The binder covers a largely hydrophobic surface on a nuclear transport factor 2 family protein from Cytophagales, formed by several strands, their neighbouring loops and a helix that carries acidic side chains.

Target sequence: MSTLEEIQLVEQRLREAMLGSNIEELDALLSDELLVTGPDGKLVGKADDLAAHRTGIVRIESMVPQETIIKILPETAVVFALMAMQGFIQDQAFAGLYRYTRVWSRQTGNWQIVAAHISPAT

Starting binder sequence: SPSDGILTPDQVVGAWFFAFALLREAREEAEDDDDDDDDDEEEAEELLEEALDRLQAFIDALKNQ

Co-folded model of the target and the binder:
């Protein structure tokens, strides 16, 4: 399997884990060293993301990739994914377009996300 | 602006990251107590409920701007 095909597979695993709030899969796909940059410039980590899924505060009901760009580097891949998403935060519905940037690393022997950012895409 | 039930994309990202921050604060406060496991579980549940109340107030404020 090529590195590109491996990244496509872990990206699909990630989408399925987010849709199902599958904590075991998210725990496997997220590095313990994960940092996610927020809109106020603050950083959040893996425990924060898992907690949002575990509590049910964030529930994603639909994720449809619109555009995916994958850049392969040594032991690393950078993904830019435009996603159409629908779901809920607490009891408030949302729907829209969002751009994710994710950095995957294979340093531990398995692909894990070590950095990410999400922005509204309009 | 009325509360019509759908957040804008900017509001979604804001609320999502505010929820991350609130959940982190709740976990950190629960971990500040002694080694009594029963108190830790009950306190964690109470702190989560407080975080959810604060998140809802934040969302309501966004929708009323």
């Amino acid at each position: 399997m090529s590195t590109l095909e491996e990244i496509q597979l872990v990206e699909q695993r990630l989408r399925e884990a987010m849709l199902g709030s599958n904590i075991e899969e998210l725990d496997a796909l997220l590095s313990d060293e994960l940092l996610v940059t927020g809109p106020d410039g603050k950083l959040v980590g893996k425990a924060d993301d898992l907690a949002a899924h575990r509590t049910g505060i964030v529930r994603i009901e639909s994720m449809v990739p619109q555009e995916t760009i994958i850049k392969i580097l040594p032991e690393t891949a950078v993904v830019f994914a435009l996603m159409a998403m629908q779901g809920f935060i607490q009891d408030q519905a949302f729907a829209g377009l969002y751009r994710y940037t994710r950095v995957w690393s294979r340093q531990t022997g398995n692909w894990q996300i070590v950095a990410a950012h999400i922005s509204p895409a309009t | 602006s009325p509360s019509d039930g759908i957040l804008t994309p900017d509001q979604v990202v804001g609320a999502w990251f505010f929820a991350f921050a609130l959940l982190r604060e709740a976990r950190e406060e629960a971990e500040d107590d002694d080694d009594d496991d029963d108190d830790d579980e009950e306190e964690a549940e109470e702190l989560l409920e407080e975080a959810l109340d604060r998140l809802q107030a934040f969302i309501d404020a966004l929708k009323n701007q």

The design is a 65-residue minibinder. Its first helix lays Pro9, Val12, Val13, Trp16, Phe17, Phe20 and Leu23 across the site, while Arg24 and Arg27 pair with the target's Asp48. An N-terminal loop and the second helix add further contacts.

Every structure and outcome here is computed, and none has been confirmed by experiment. Each step mutates the template, meaning the best design so far.

What does P9I do near the start of the first helix?

It is predicted to weaken binding greatly. The binder's Pro9 rests against the target's Tyr98 and Pro120, and with isoleucine the binder can no longer be placed reliably. Proline's compact ring may suit both this contact and the beginning of a helix.

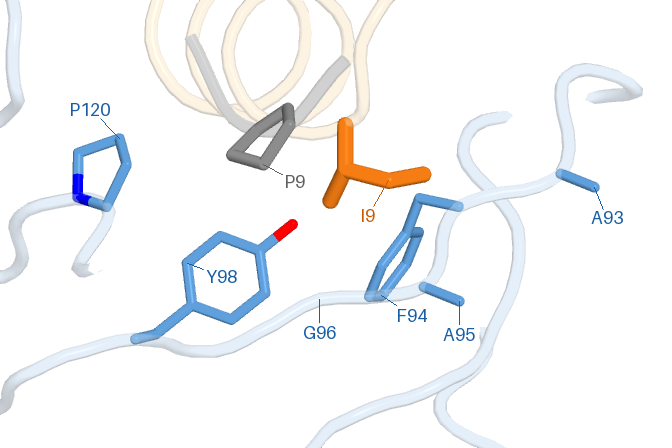
P9I is shown near target Tyr98 and Pro120, with the old side chain gray, the new one orange and target residues blue. The close-ups each come from a single predicted structure, whose polar contacts are dashed; the description keeps to bonds found in a majority of the models.

How do F17A and F20L fare together, in the middle of that helix?

The pair is expected to hurt. Phe17 lies against target Val36, Thr37, Gly38, Pro39, Val44 and Ile118, whereas alanine meets only Asp40. Phe20 covers target Val44, Asp48, Asp49 and Ala52, of which leucine keeps Val44. Elsewhere, the binder's Pro9 and Val13 leave target Tyr98, and its Trp16 trades target Ile60 for Pro39. Lost hydrophobic bulk is a likely cause, though neither mutation is isolated.

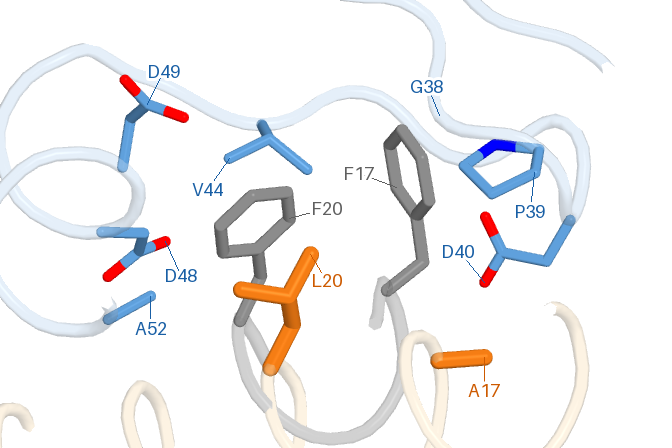
F17A and F20L are shown with target Pro39, Asp40, Val44 and Asp48.

What about L7P in the N-terminal loop, combined with F17D?

Binding is predicted to diminish sharply. In the template, Leu7 touches target Gln92 and shares a backbone hydrogen bond with target Ala93, but the variant has no dependable placement. Proline lacks a backbone amide hydrogen, and aspartate puts a charge on Phe17's nonpolar patch, so either could be responsible.

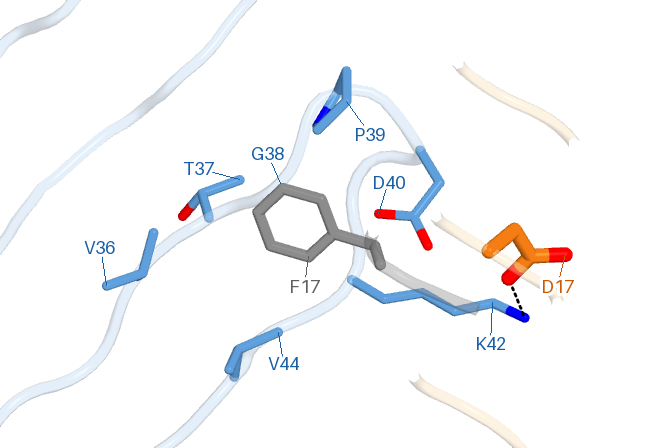
F17D is shown beside target Val36, Pro39, Asp40 and Val44.

What follows from R27M, late in the first helix?

This mutation is predicted to weaken binding. Arg27 lies against target Ala47 and forms a salt bridge with Asp48, while methionine reaches only the target's Ala51. The new nonpolar contact apparently does not repay the lost charge pair.

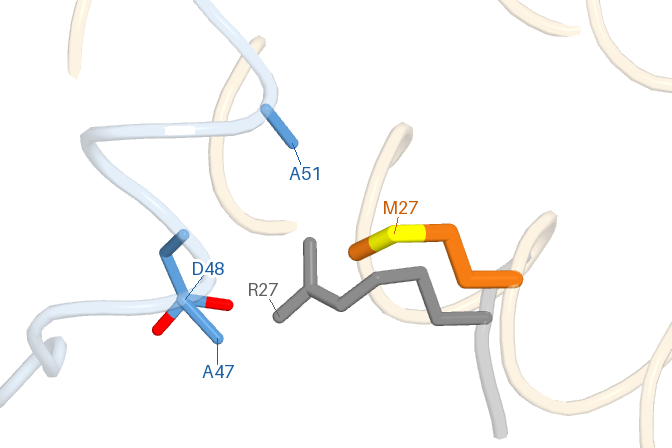
R27M is shown with target Ala47, Asp48 and Ala51.

What happens with A19R and I59A, one on each helix?

Together they are expected to hurt badly. Ala19 just grazes target Ile57, and Ile59 leans on target Gln92; after the change, the binder's position is uncertain. Arginine may crowd a tight space, or alanine may remove support from the second helix.

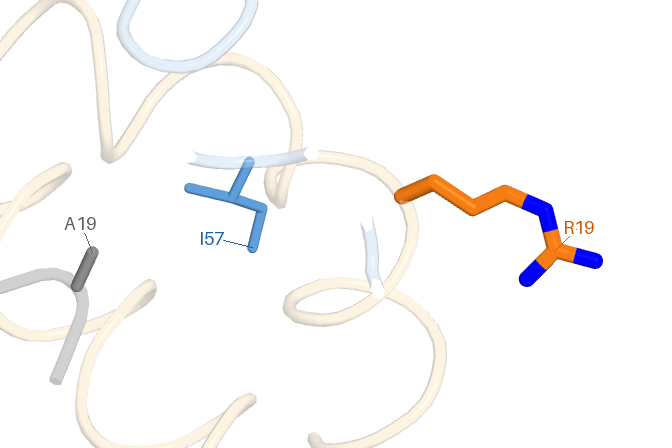
A19R is shown near target Ile57, with the variant laid onto the earlier design's pose.

How does the loop respond to L7I?

Predicted binding stays about the same, and the template keeps leucine. Isoleucine preserves the contact with target Gln92 but loses the backbone hydrogen bond to Ala93, which suggests that this bond is dispensable.

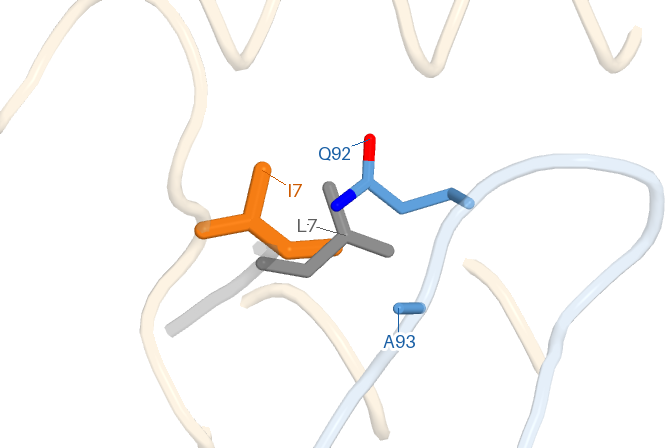
L7I is shown with target Gln92 and Ala93.

What comes of adding a hydroxyl through F17Y?

The mutation is predicted to diminish binding severely. Phenylalanine fits against the target's Val36 to Pro39 stretch, Val44 and Ile118, but tyrosine yields no trustworthy complex. The site may offer neither room nor a hydrogen-bond partner for the hydroxyl.

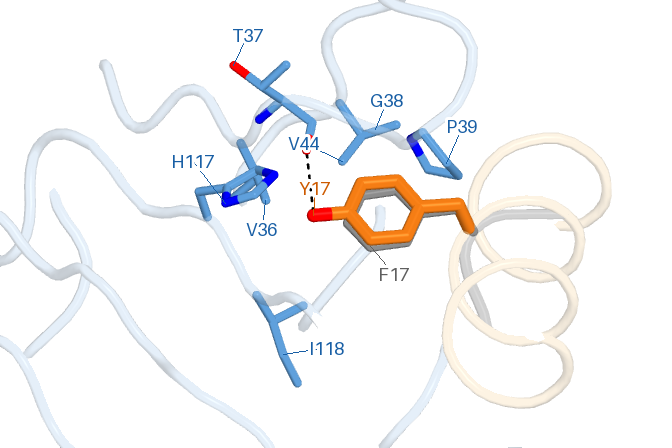
F17Y is shown among target Val36, Pro39, Val44, His117 and Ile118.

What is the effect of D10M, early in the first helix?

It is expected to make little difference and is not kept. Aspartate and methionine both lie against target Pro120, so this contact does not seem to depend on charge.

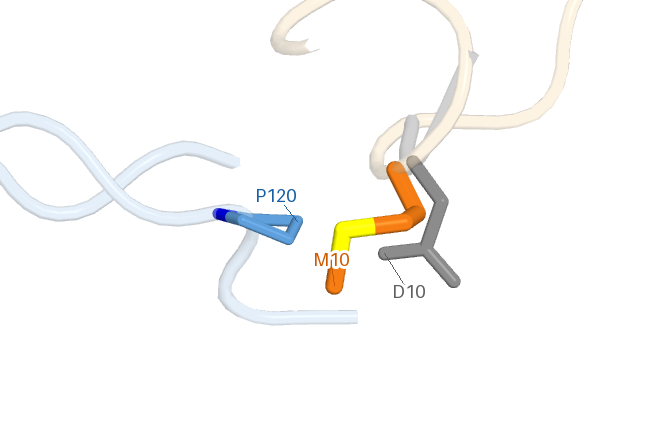
D10M is shown next to target Pro120.

And L23F, farther along the same helix?

This step is predicted to weaken binding markedly. Leu23 nestles among target Ala51, Ala52 and Ile57, and with phenylalanine no clear binding mode emerges. Both side chains are hydrophobic, so the ring's size or shape is the likelier problem.

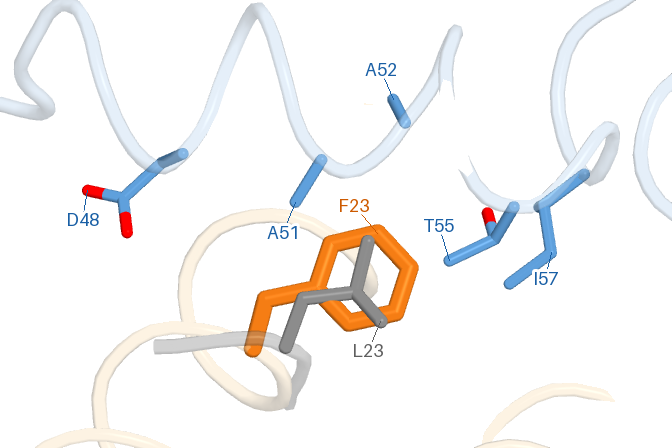
L23F is shown with target Ala51, Ala52, Thr55 and Ile57.

Where does F17P lead?

It is expected to hurt a great deal. Phe17's fit around target Gly38, Pro39 and Val44 gives way to an unresolved arrangement. Proline removes the aromatic surface and probably also distorts the middle of the helix.

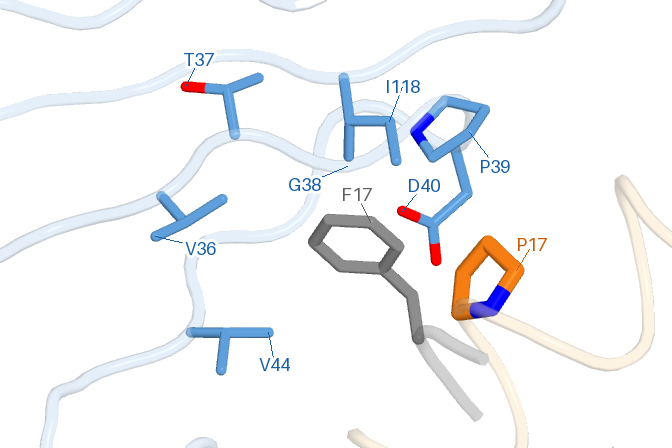
F17P is shown near target Gly38, Pro39, Val44 and Ile118.

What if F17Y is paired with F20R?

The combination is predicted to diminish binding steeply. Both phenylalanines touch target Val44 in the template, while the variant cannot be positioned with confidence. Arginine could in principle pair with the target's Asp48 or Asp49, but no rescue appears. Since F17Y alone fares similarly, the effect of F20R is unknown.

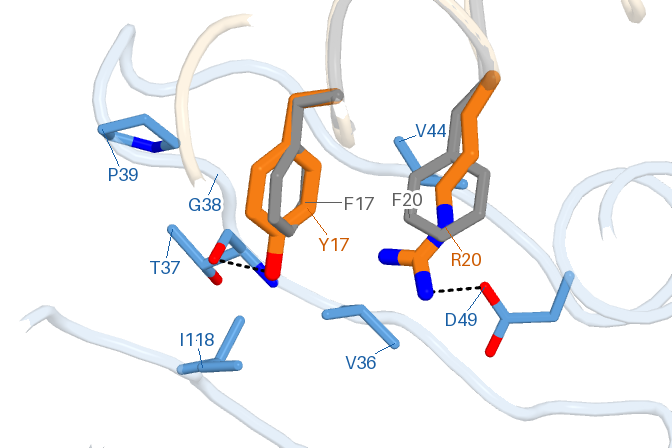
F17Y and F20R are shown with target Pro39, Val44, Asp49 and Ile118.

What does L52R do on the second helix?

It is predicted to strengthen binding greatly, and this design becomes the template. Leu52 touches only target Ile57. Arginine keeps that contact, hydrogen-bonds to the backbone of target Thr55, and meets target Gln90 through both packing and a hydrogen bond involving backbone. The binder's Gln56 also gains a hydrogen bond to Gln90. Arginine's long stem seems to stand in for leucine while its polar tip reaches partners that leucine cannot use.

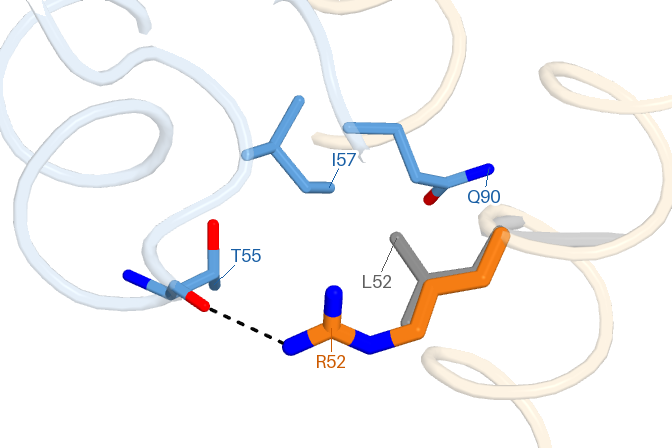
L52R is shown with target Thr55, Ile57 and Gln90.

How does L55F fare, one helical turn away?

Against the new template, it is expected to hurt substantially. Leu55 rests on target Gln90, and phenylalanine retains this while adding the target's Ile89. These contacts do not explain the loss, and leucine stays.

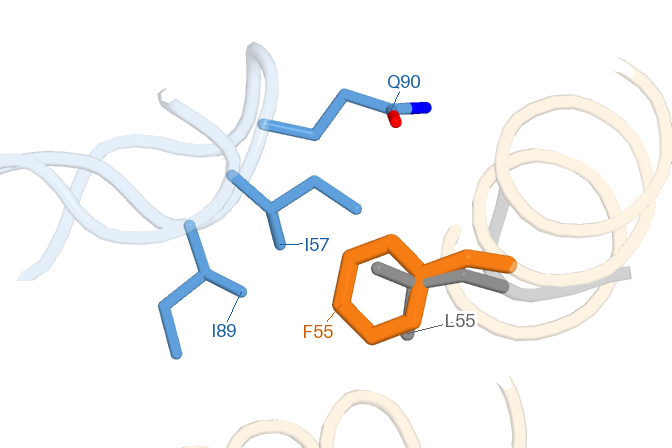
L55F is shown beside target Ile57, Ile89 and Gln90.

What results from D10E together with F20L?

The pair is predicted to boost binding, and both mutations join L52R in the template. Asp10 only brushes target Pro120 at this stage, whereas the longer glutamate settles against it. Leu20 keeps target Val44 and Asp48 but gives up Asp49 and Ala52. Better reach or an easier fit could explain the gain, but neither mutation is tested alone. The earlier loss with F20L came alongside F17A, on a different template.

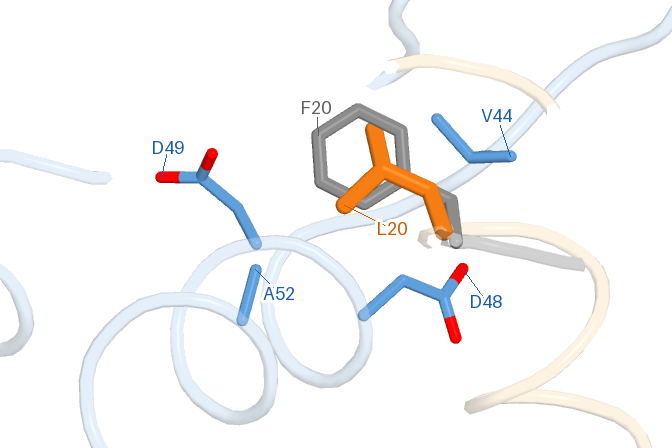
F20L is shown with target Val44, Asp48, Asp49 and Ala52.

What do E42A and K63M change on the second helix?

They leave predicted binding essentially level and are not carried forward. Binder position 42 has no stable contact with the target in either form. Lys63 lies against target Gln92 and hydrogen-bonds to it, while methionine hardly reaches it. New contacts from the binder's Ile6 to target Ala93, and from its Leu7 to target Ile89, may offset that loss.

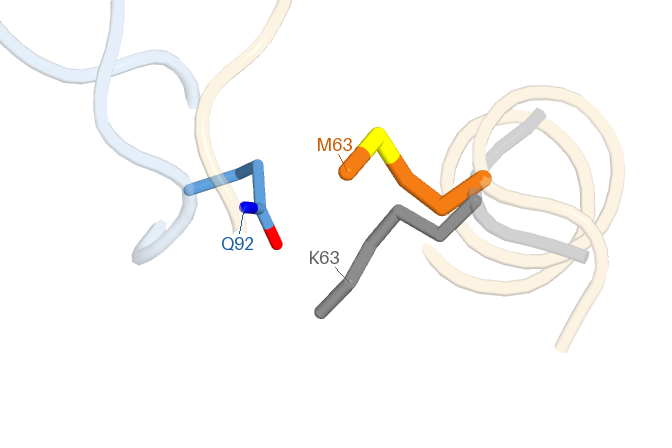
K63M is shown next to target Gln92.

What happens when F17G removes the side chain altogether?

Binding is predicted to weaken greatly. In this template Phe17 covers target Thr37, Gly38, Pro39 and Val44, whereas glycine merely skims Asp40. The binder's Trp16 also loses target Ile60. An unfilled hydrophobic patch is a plausible cause, perhaps compounded by glycine's tendency to loosen a helix.

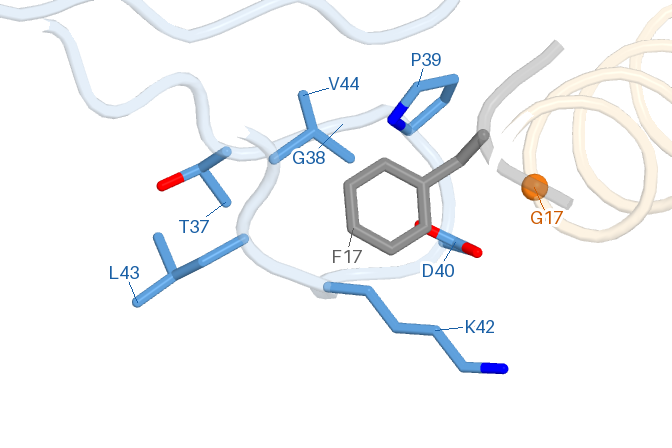
F17G is shown near target Thr37, Gly38, Pro39, Asp40 and Val44.

The best design overall carries D10E, F20L and L52R. It is predicted to bind far more strongly than the starting design, and its interface is modelled with confidence.

Final binder sequence: SPSDGILTPEQVVGAWFFALALLREAREEAEDDDDDDDDDEEEAEELLEEARDRLQAFIDALKNQ

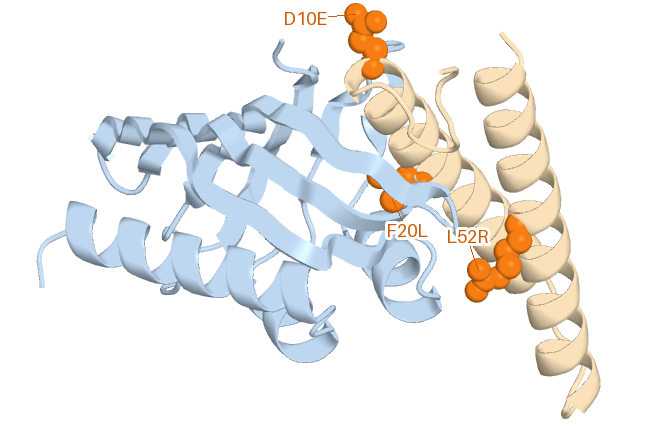
The whole final complex is shown with the target pale blue, the binder pale orange and the side chains changed by D10E, F20L and L52R as orange spheres.

What, then, does this target want from a binder?

The predictions favor a closely fitted hydrophobic face on the first helix. Phenylalanine is preferred at binder position 17, against target Thr37 to Pro39 and Val44: tyrosine, proline and glycine are each expected to hurt greatly, and pairs containing alanine or aspartate there also lose. Pro9, against target Tyr98 and Pro120, is favored over isoleucine, and Leu23, against target Ala51, Ala52 and Ile57, over phenylalanine. The binder's Val12, Val13 and Trp16 complete this face, though no step tests them. Leu20 is favored in combination with Glu10.

Around that core, the predictions favor long polar side chains with partners in reach. Binder Arg27 joins the untested Arg24 in pairing with target Asp48, and binder Arg52 spans target Thr55, Ile57 and Gln90. Binder positions 7, 10, 42 and 63 appear tolerant of at least some changes. The things to avoid are replacing Phe17 or Pro9, putting phenylalanine in place of Leu23 or Leu55, giving up the Arg27 salt bridge, and combining A19R with I59A.